Target: monothiol bacilliredoxin BrxC from Bacillus subtilis.

Target sequence: MAKQLIQSEEEFKRIAEQEGVFVFLKHSTTCPISQAAFHEFDAFANQHEDVPAYYLQVQEARPLSNFIAETYGVKHESPQIFIIQNGEVKWHTSHSQITEAAIEQHLS

Starting nanobody, numbered sequentially along the chain: QLQLVESGGGLVQAGGSMRLSCAASRNIDNYYVGWHRQAPGKQRELVAKIEDDSTYYADSVKGRFTISRDNTKNTVYLQMNSLKVEDTAVYYCAARESRFSPAYWGQGTQVTVSS

Structure prediction before any mutation:
Amino acid sequence: MAKQLIQSEEEFKRIAEQEGVFVFLKHSTTCPISQAAFHEFDAFANQHEDVPAYYLQVQEARPLSNFIAETYGVKHESPQIFIIQNGEVKWHTSHSQITEAAIEQHLS
Amino acid sequence: QLQLVESGGGLVQAGGSMRLSCAASRNIDNYYVGWHRQAPGKQRELVAKIEDDSTYYADSVKGRFTISRDNTKNTVYLQMNSLKVEDTAVYYCAARESRFSPAYWGQGTQVTVSS
Repeated sequence: MAKQLIQSEEEFKRIAEQEGVFVFLKHSTTCPISQAAFHEFDAFANQHEDVPAYYLQVQEARPLSNFIAETYGVKHESPQIFIIQNGEVKWHTSHSQITEAAIEQHLS
Repeated sequence: QLQLVESGGGLVQAGGSMRLSCAASRNIDNYYVGWHRQAPGKQRELVAKIEDDSTYYADSVKGRFTISRDNTKNTVYLQMNSLKVEDTAVYYCAARESRFSPAYWGQGTQVTVSS
């Protein structure tokens, strides 16, 4: 499945209520580190079409970004990626640690 | 505010068993309750969770750990069997009113498994 941009709390809740695992990226479109992370995330999504992949653009979706930090108790970073499984964060990382290999490693 | 107090941690030999308790200051029958752990230098990870009638276990503990609740005592338990040195961590209880509510956290209880 192609990666999907989401912008609101309501969209996120709909996604996160589903059983299973998904990957979620906080992306800053004006940040070179985040552009590199976005490329890694996109590569992951293309290689793992059975894993739903979503992202937000931080400057366009600050309320959602804050909601995620508050809900899961994980300090906001940008870029930042989450693996969320059954309503809880399985793994998260930020900045240059966001790679296709790292996502694959923590998915299983 | 809801307060959670973990107890039952300590030192145990590998292969042994231990039961952790999470006592809540008020009724948590409808809360989503989980046990998390944090080993030195590692991220805090979900170990087991109970939501309504469903349970979840991390792969690393499946078959060895059991989460349960006693609603008459406002208490959630984690029974840990066949303990390994890798299970050494601070164990935290967390409770949410819903999947999207911020969690209430306990202060943690140390579990140390020696070989």

All structures and binding effects described here were computed, not measured.

## Round 1: position 96

The first replacement was arginine 96 to glutamine, in the binder's CDR3 loop. Arg96 had formed a salt bridge with target Glu88 and a hydrogen bond to the backbone of target Thr71.

Predicted affinity fell, and the starting design remained the parent, the best design so far. The variant could not be placed reliably on the target. Glutamine is shorter and uncharged, so it probably could not link the two sites as arginine had.

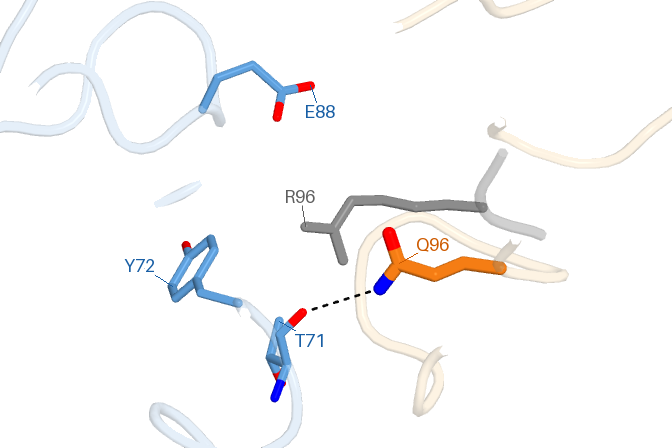
Arginine 96 to glutamine, with the old side chain in gray, the new one in orange and target Thr71, Tyr72 and Glu88 in blue. Throughout, dashed lines are the polar contacts of just the one model drawn; the description keeps to bonds found in a majority of the models.

## Round 2: positions 29, 51 and 54

Aspartate 29 to tyrosine in CDR1 was combined with glutamate 51 to arginine and serine 54 to lysine in CDR2. Glu51 had grazed target Asn86, while the other two had no consistent partner.

The result was a large predicted gain, and this variant became the parent. Lys54 formed a salt bridge with target Glu19, whereas Tyr29 and Arg51 made no lasting contact. Binder His36 now rested against target Glu88 as binder Lys49 ceased to, and binder Phe100 added packing against target Thr71. Removing two negative charges and adding two positive ones plausibly suited this glutamate-bearing surface, but no single replacement could be credited.

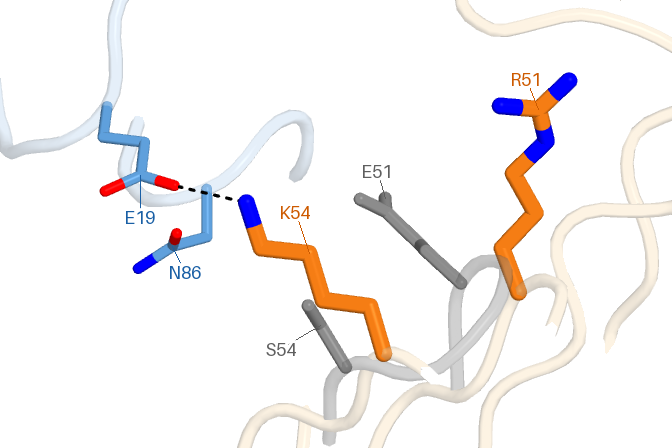
Serine 54 to lysine and glutamate 51 to arginine, with target Glu19 and Asn86.

## Round 3: position 98

Serine 98 to arginine changed a CDR3 residue that had no regular contact with the target.

The calculation strongly disfavored it, and the parent was kept. No dependable binding geometry emerged, so contacts could not explain the loss. One possibility was that another arginine near the binder's Arg96 and Arg99 distorted the loop through crowding or charge repulsion.

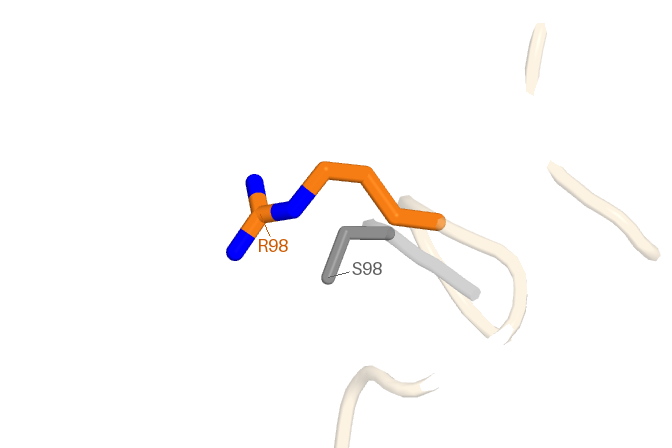
Serine 98 to arginine, with no target residue near enough to be drawn.

## Round 4: position 102

This round tested proline 102 to asparagine in CDR3. The proline had only brushed Glu70 and Thr71 on a target helix.

The modelled interaction got much weaker, and the replacement was dropped. The variant had no well-defined position on the target. Since proline restricts the backbone, its value may have lain in shaping CDR3 more than in its own light contacts.

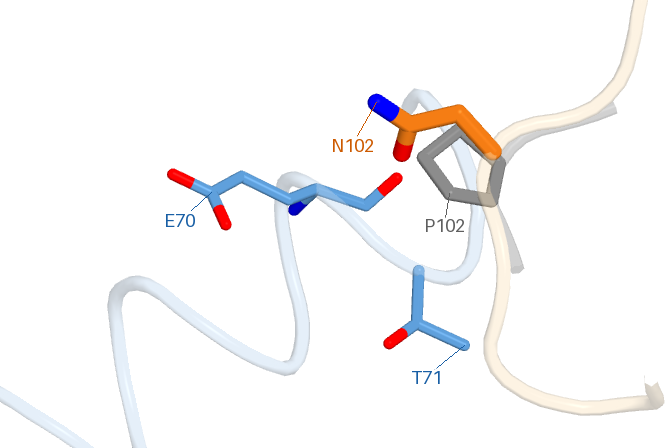
Proline 102 to asparagine, with target Glu70 and Thr71.

## Round 5: position 100

Phenylalanine 100 to tyrosine added a hydroxyl to an aromatic ring in CDR3. Phe100 had lain against the target's helical residues Lys13, Ala16, Glu17, Phe67 and Thr71, with its backbone hydrogen-bonded to Thr71.

Predicted affinity rose, making this the new parent. Tyr100 kept the backbone bond and the packing against Lys13, Glu17 and Phe67, and exchanged packing with Ala16 and Thr71 for target Phe12. Binder Lys49 gained a salt bridge to target Glu88, and binder Arg99 reached target Ala16 and the Gln18 backbone. The hydroxyl showed no hydrogen bond to the target, so the benefit probably came from a reseating of the ring and its surroundings.

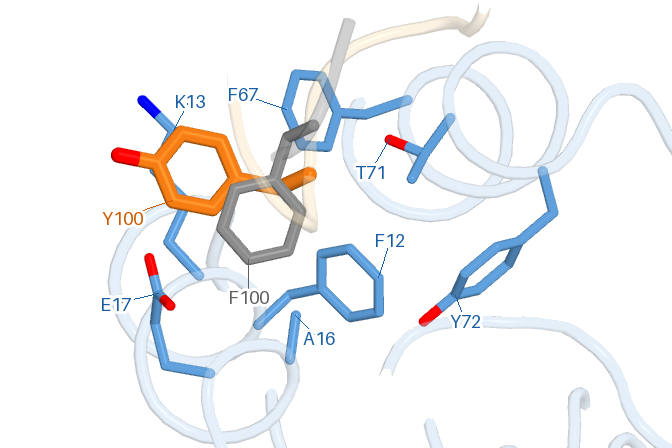
Phenylalanine 100 to tyrosine, among target residues including Phe12, Lys13, Glu17, Phe67 and Thr71.

## Round 6: position 56

In CDR2, tyrosine 56 to serine replaced a ring that had leaned on Asn86 in a target loop.

A large predicted loss followed, leaving the parent unchanged. Ser56 held no contact, probably because it was too short to reach the loop. On the binder, His36 lost its packing and Lys49 its salt bridge with target Glu88, and Arg96 lost its bond to target Thr71. New hydrogen bonds from binder Arg44 and Arg99 to the target backbone did not compensate.

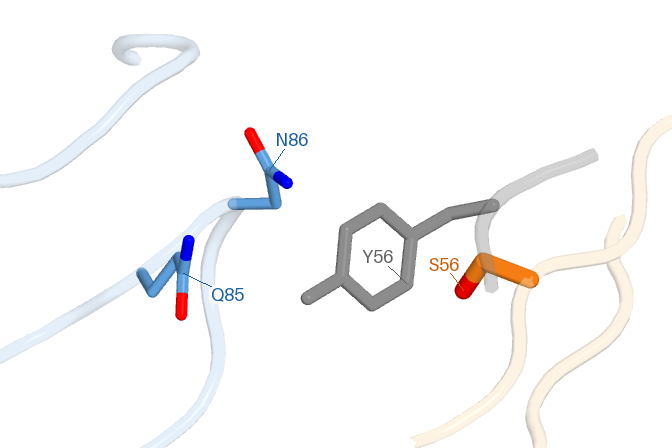
Tyrosine 56 to serine, with target Gln85 and Asn86.

## Round 7: position 56

Tyrosine 56 to glutamate put an acidic side chain in place of the same ring beside target Asn86.

This was predicted to be harmless but offered no advantage, so the parent kept tyrosine. Glu56 both packed against Asn86 and hydrogen-bonded to it. Binder Arg96 and Arg99 gained bonds to the backbone of that loop, while some packing against target Glu88 and Ala16 disappeared. Together with the serine result, this suggested that reaching Asn86 mattered more than being aromatic.

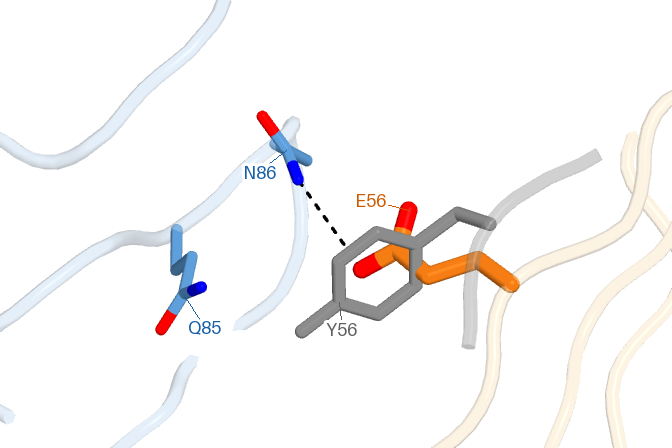
Tyrosine 56 to glutamate, with target Gln85 and Asn86.

## Round 8: positions 56, 96 and 102

Three replacements came together: tyrosine 56 to glycine, arginine 96 to tyrosine and proline 102 to lysine. On the target, Tyr56 had contacted Asn86, Arg96 had linked Thr71 and Glu88, and Pro102 had rested against Glu70.

The combination was predicted to be very harmful and was not carried forward. It gave no trustworthy model of the complex. The individual effects could not be separated, though each replacement removed something that had seemed useful earlier: reach at 56, charge at 96 and rigidity at 102.

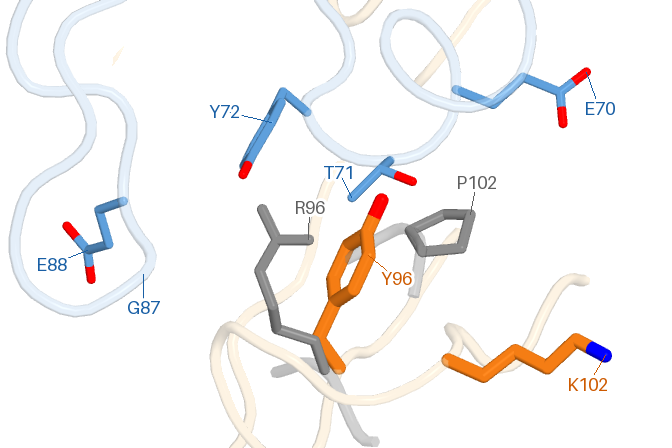
Arginine 96 to tyrosine and proline 102 to lysine, with target Glu70, Thr71, Tyr72, Gly87 and Glu88.

## Round 9: positions 99, 100 and 101

CDR3 received arginine 99 to leucine, tyrosine 100 to threonine and serine 101 to histidine. Arg99 had touched target Ala16, Glu17 and Gly87 and bonded to the backbone of Glu17 and Gln18. Tyr100 had sat against target Phe12, Lys13, Glu17 and Phe67 and bonded to Thr71, which Ser101 only skimmed.

Predicted affinity fell sharply, and the parent stood. The bound arrangement was too uncertain to assign contacts. Losing the ring against the target helices was a plausible cause, although the neighboring replacements may also have contributed.

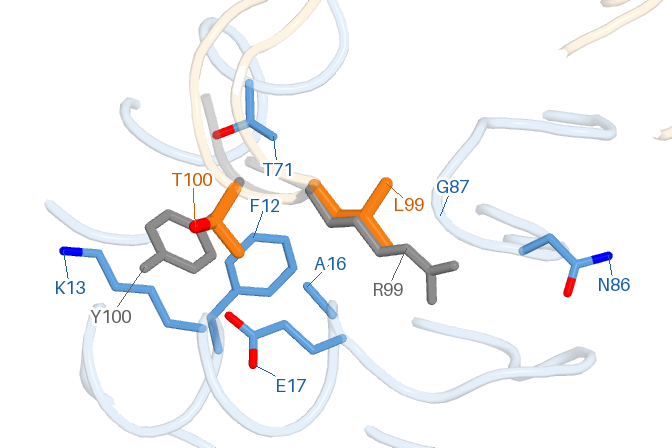
Arginine 99 to leucine and tyrosine 100 to threonine, with target residues including Phe12, Lys13, Ala16, Glu17 and Gly87.

## Round 10: position 99

Arginine 99 to asparagine was tested alone. The arginine had stretched along target Ala16, Glu17 and Gly87, hydrogen-bonding to the backbone of Glu17 and Gln18.

The modelled interaction got stronger, and Asn99 entered the parent. It hydrogen-bonded to Glu17 and still packed against Glu17 and Gly87. A compact polar side chain may have fitted here at a lower cost in lost flexibility than arginine. Positive charge was evidently not favored everywhere, even beside a glutamate.

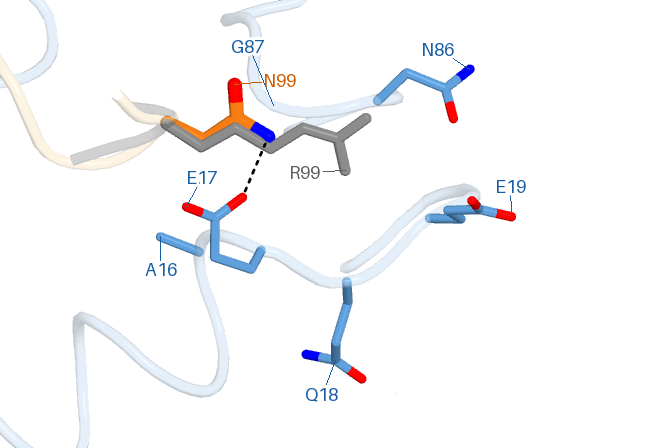
Arginine 99 to asparagine, with target Ala16, Glu17, Gln18, Glu19, Asn86 and Gly87.

## Round 11: position 98

Serine 98 to arginine was tried on the current parent, in which Ser98 made glancing contact with target Glu17.

Predicted affinity was essentially unchanged, and serine was retained. Arg98 formed a salt bridge with Glu17, whose benefit was perhaps offset by the cost of stripping water from the charges. The contrast with round 3 showed that a replacement's effect could depend on its neighbors. The departure of binder Arg99 might have eased repulsion, although position 100 had also changed.

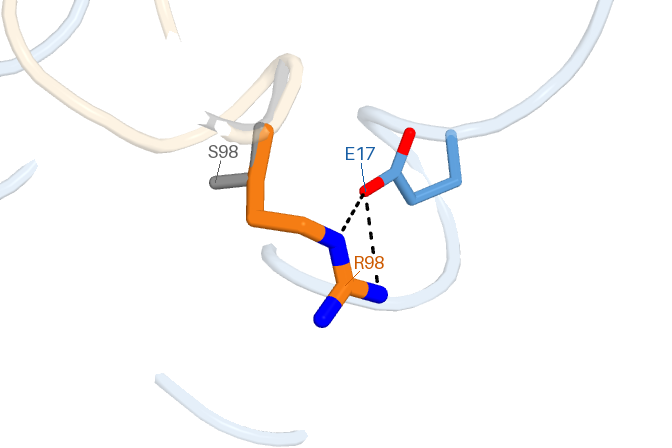
Serine 98 to arginine, with target Glu17.

## Round 12: positions 96, 98 and 99

This variant combined arginine 96 to asparagine, serine 98 to arginine and asparagine 99 to phenylalanine. Arg96 had held target Thr71 and Glu88, Ser98 had grazed target Glu17, and Asn99 had engaged Glu17 and Gly87.

The set was heavily disfavored by the calculation and was discarded. No convincing placement on the target was found. Removal of Arg96 was a reasonable suspect given round 1, but its effect was not isolated here.

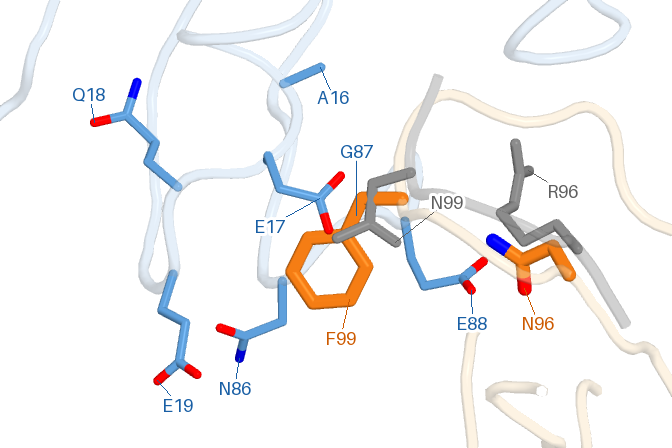
Asparagine 99 to phenylalanine and arginine 96 to asparagine, with target residues including Glu17, Gly87 and Glu88.

## Round 13: position 103

Alanine 103 to histidine enlarged a residue near the end of CDR3 that had been in marginal contact with target Thr71.

The outcome was a predicted loss, so alanine stayed. His103 hydrogen-bonded to target Glu88, while binder Arg96 switched its backbone partner from target Thr71 to Gly87. Binder Tyr56 also traded its bond to target Gln85 for one to Glu19. The histidine may have gained its contact by displacing better ones.

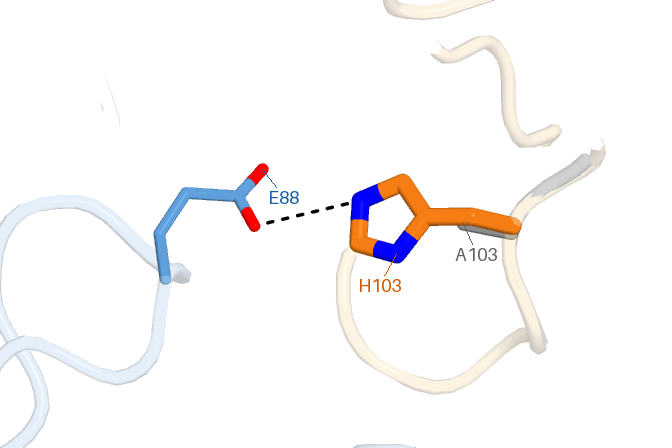
Alanine 103 to histidine, with target Glu88.

## Round 14: positions 98, 99 and 101

Serine 98 to tyrosine was joined by asparagine 99 to tyrosine and serine 101 to glutamine. The serines had lightly touched target Glu17 and Thr71, respectively, and Asn99 had contacted target Glu17 and Gly87.

The modelled interaction got weaker, and the parent was retained. Tyr98 and Gln101 remained peripheral, but Tyr99 spread across target Ala16, Glu17, Glu19, Asn86 and Gly87 and made new hydrogen bonds. Meanwhile, binder Lys49 left target Glu88 for Glu19, and binder Tyr56 lost its bond to target Gln85. The added contacts apparently did not repay the disturbance to CDR2.

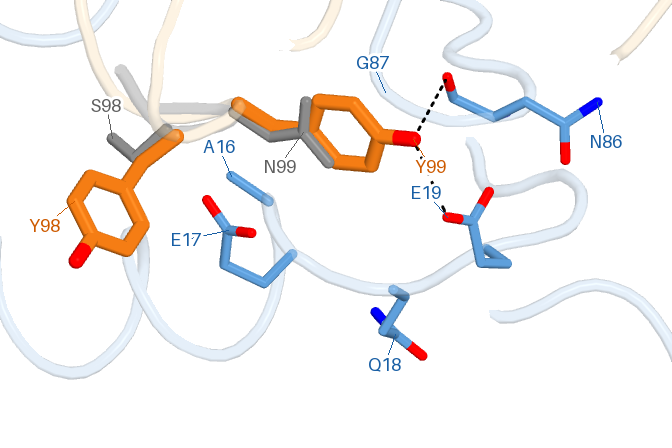
Asparagine 99 to tyrosine and serine 98 to tyrosine, with target residues including Ala16, Glu17, Glu19, Asn86 and Gly87.

## The resulting design

The best design overall came from round 10: QLQLVESGGGLVQAGGSMRLSCAASRNIYNYYVGWHRQAPGKQRELVAKIRDDKTYYADSVKGRFTISRDNTKNTVYLQMNSLKVEDTAVYYCAARESNYSPAYWGQGTQVTVSS

It carried aspartate 29 to tyrosine, glutamate 51 to arginine, serine 54 to lysine, arginine 99 to asparagine and phenylalanine 100 to tyrosine. Together these gave a large predicted gain over the start, with a confidently modelled interface.

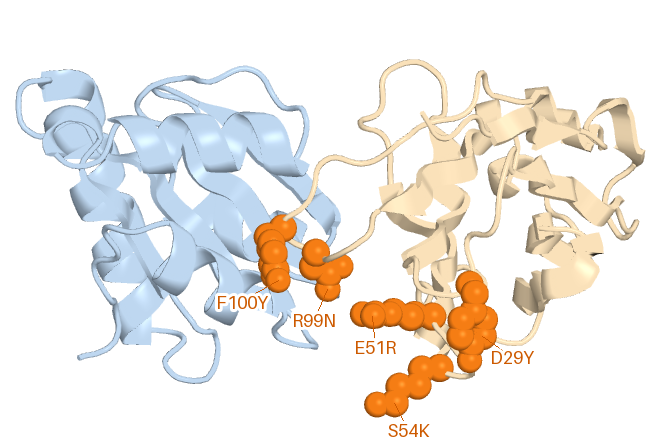
The whole final complex, with the target in pale blue, the binder in pale orange and side chains that differ from the start as orange spheres.

## What the predictions favored

In the binder's CDR3, the predictions favored an aromatic ring at 100, preferably tyrosine, against target Phe12, Lys13, Glu17 and Phe67. They also favored arginine at 96 to span target Thr71 and Glu88, a compact polar asparagine at 99 beside target Glu17, and proline at 102, probably for loop shape.

In CDR2, they favored a side chain at 56 long enough to reach target Asn86, with tyrosine and glutamate about equal. Arg51 and Lys54 were supported only as a set with Tyr29. Binder Lys49 paired with target Glu88, against which framework His36 and Leu46 also packed. Binder Tyr32 bonded to target Glu17, and binder Gln43 met target Trp91 and His92.

The calculations argued against removing Arg96 or Pro102, cutting position 56 down to a very small residue, or placing arginine at 98 in the loop that still held Arg99 and Phe100. They also disfavored bulkier CDR3 variants whose new contacts came at the expense of those already made by binder Lys49, Tyr56 or Arg96.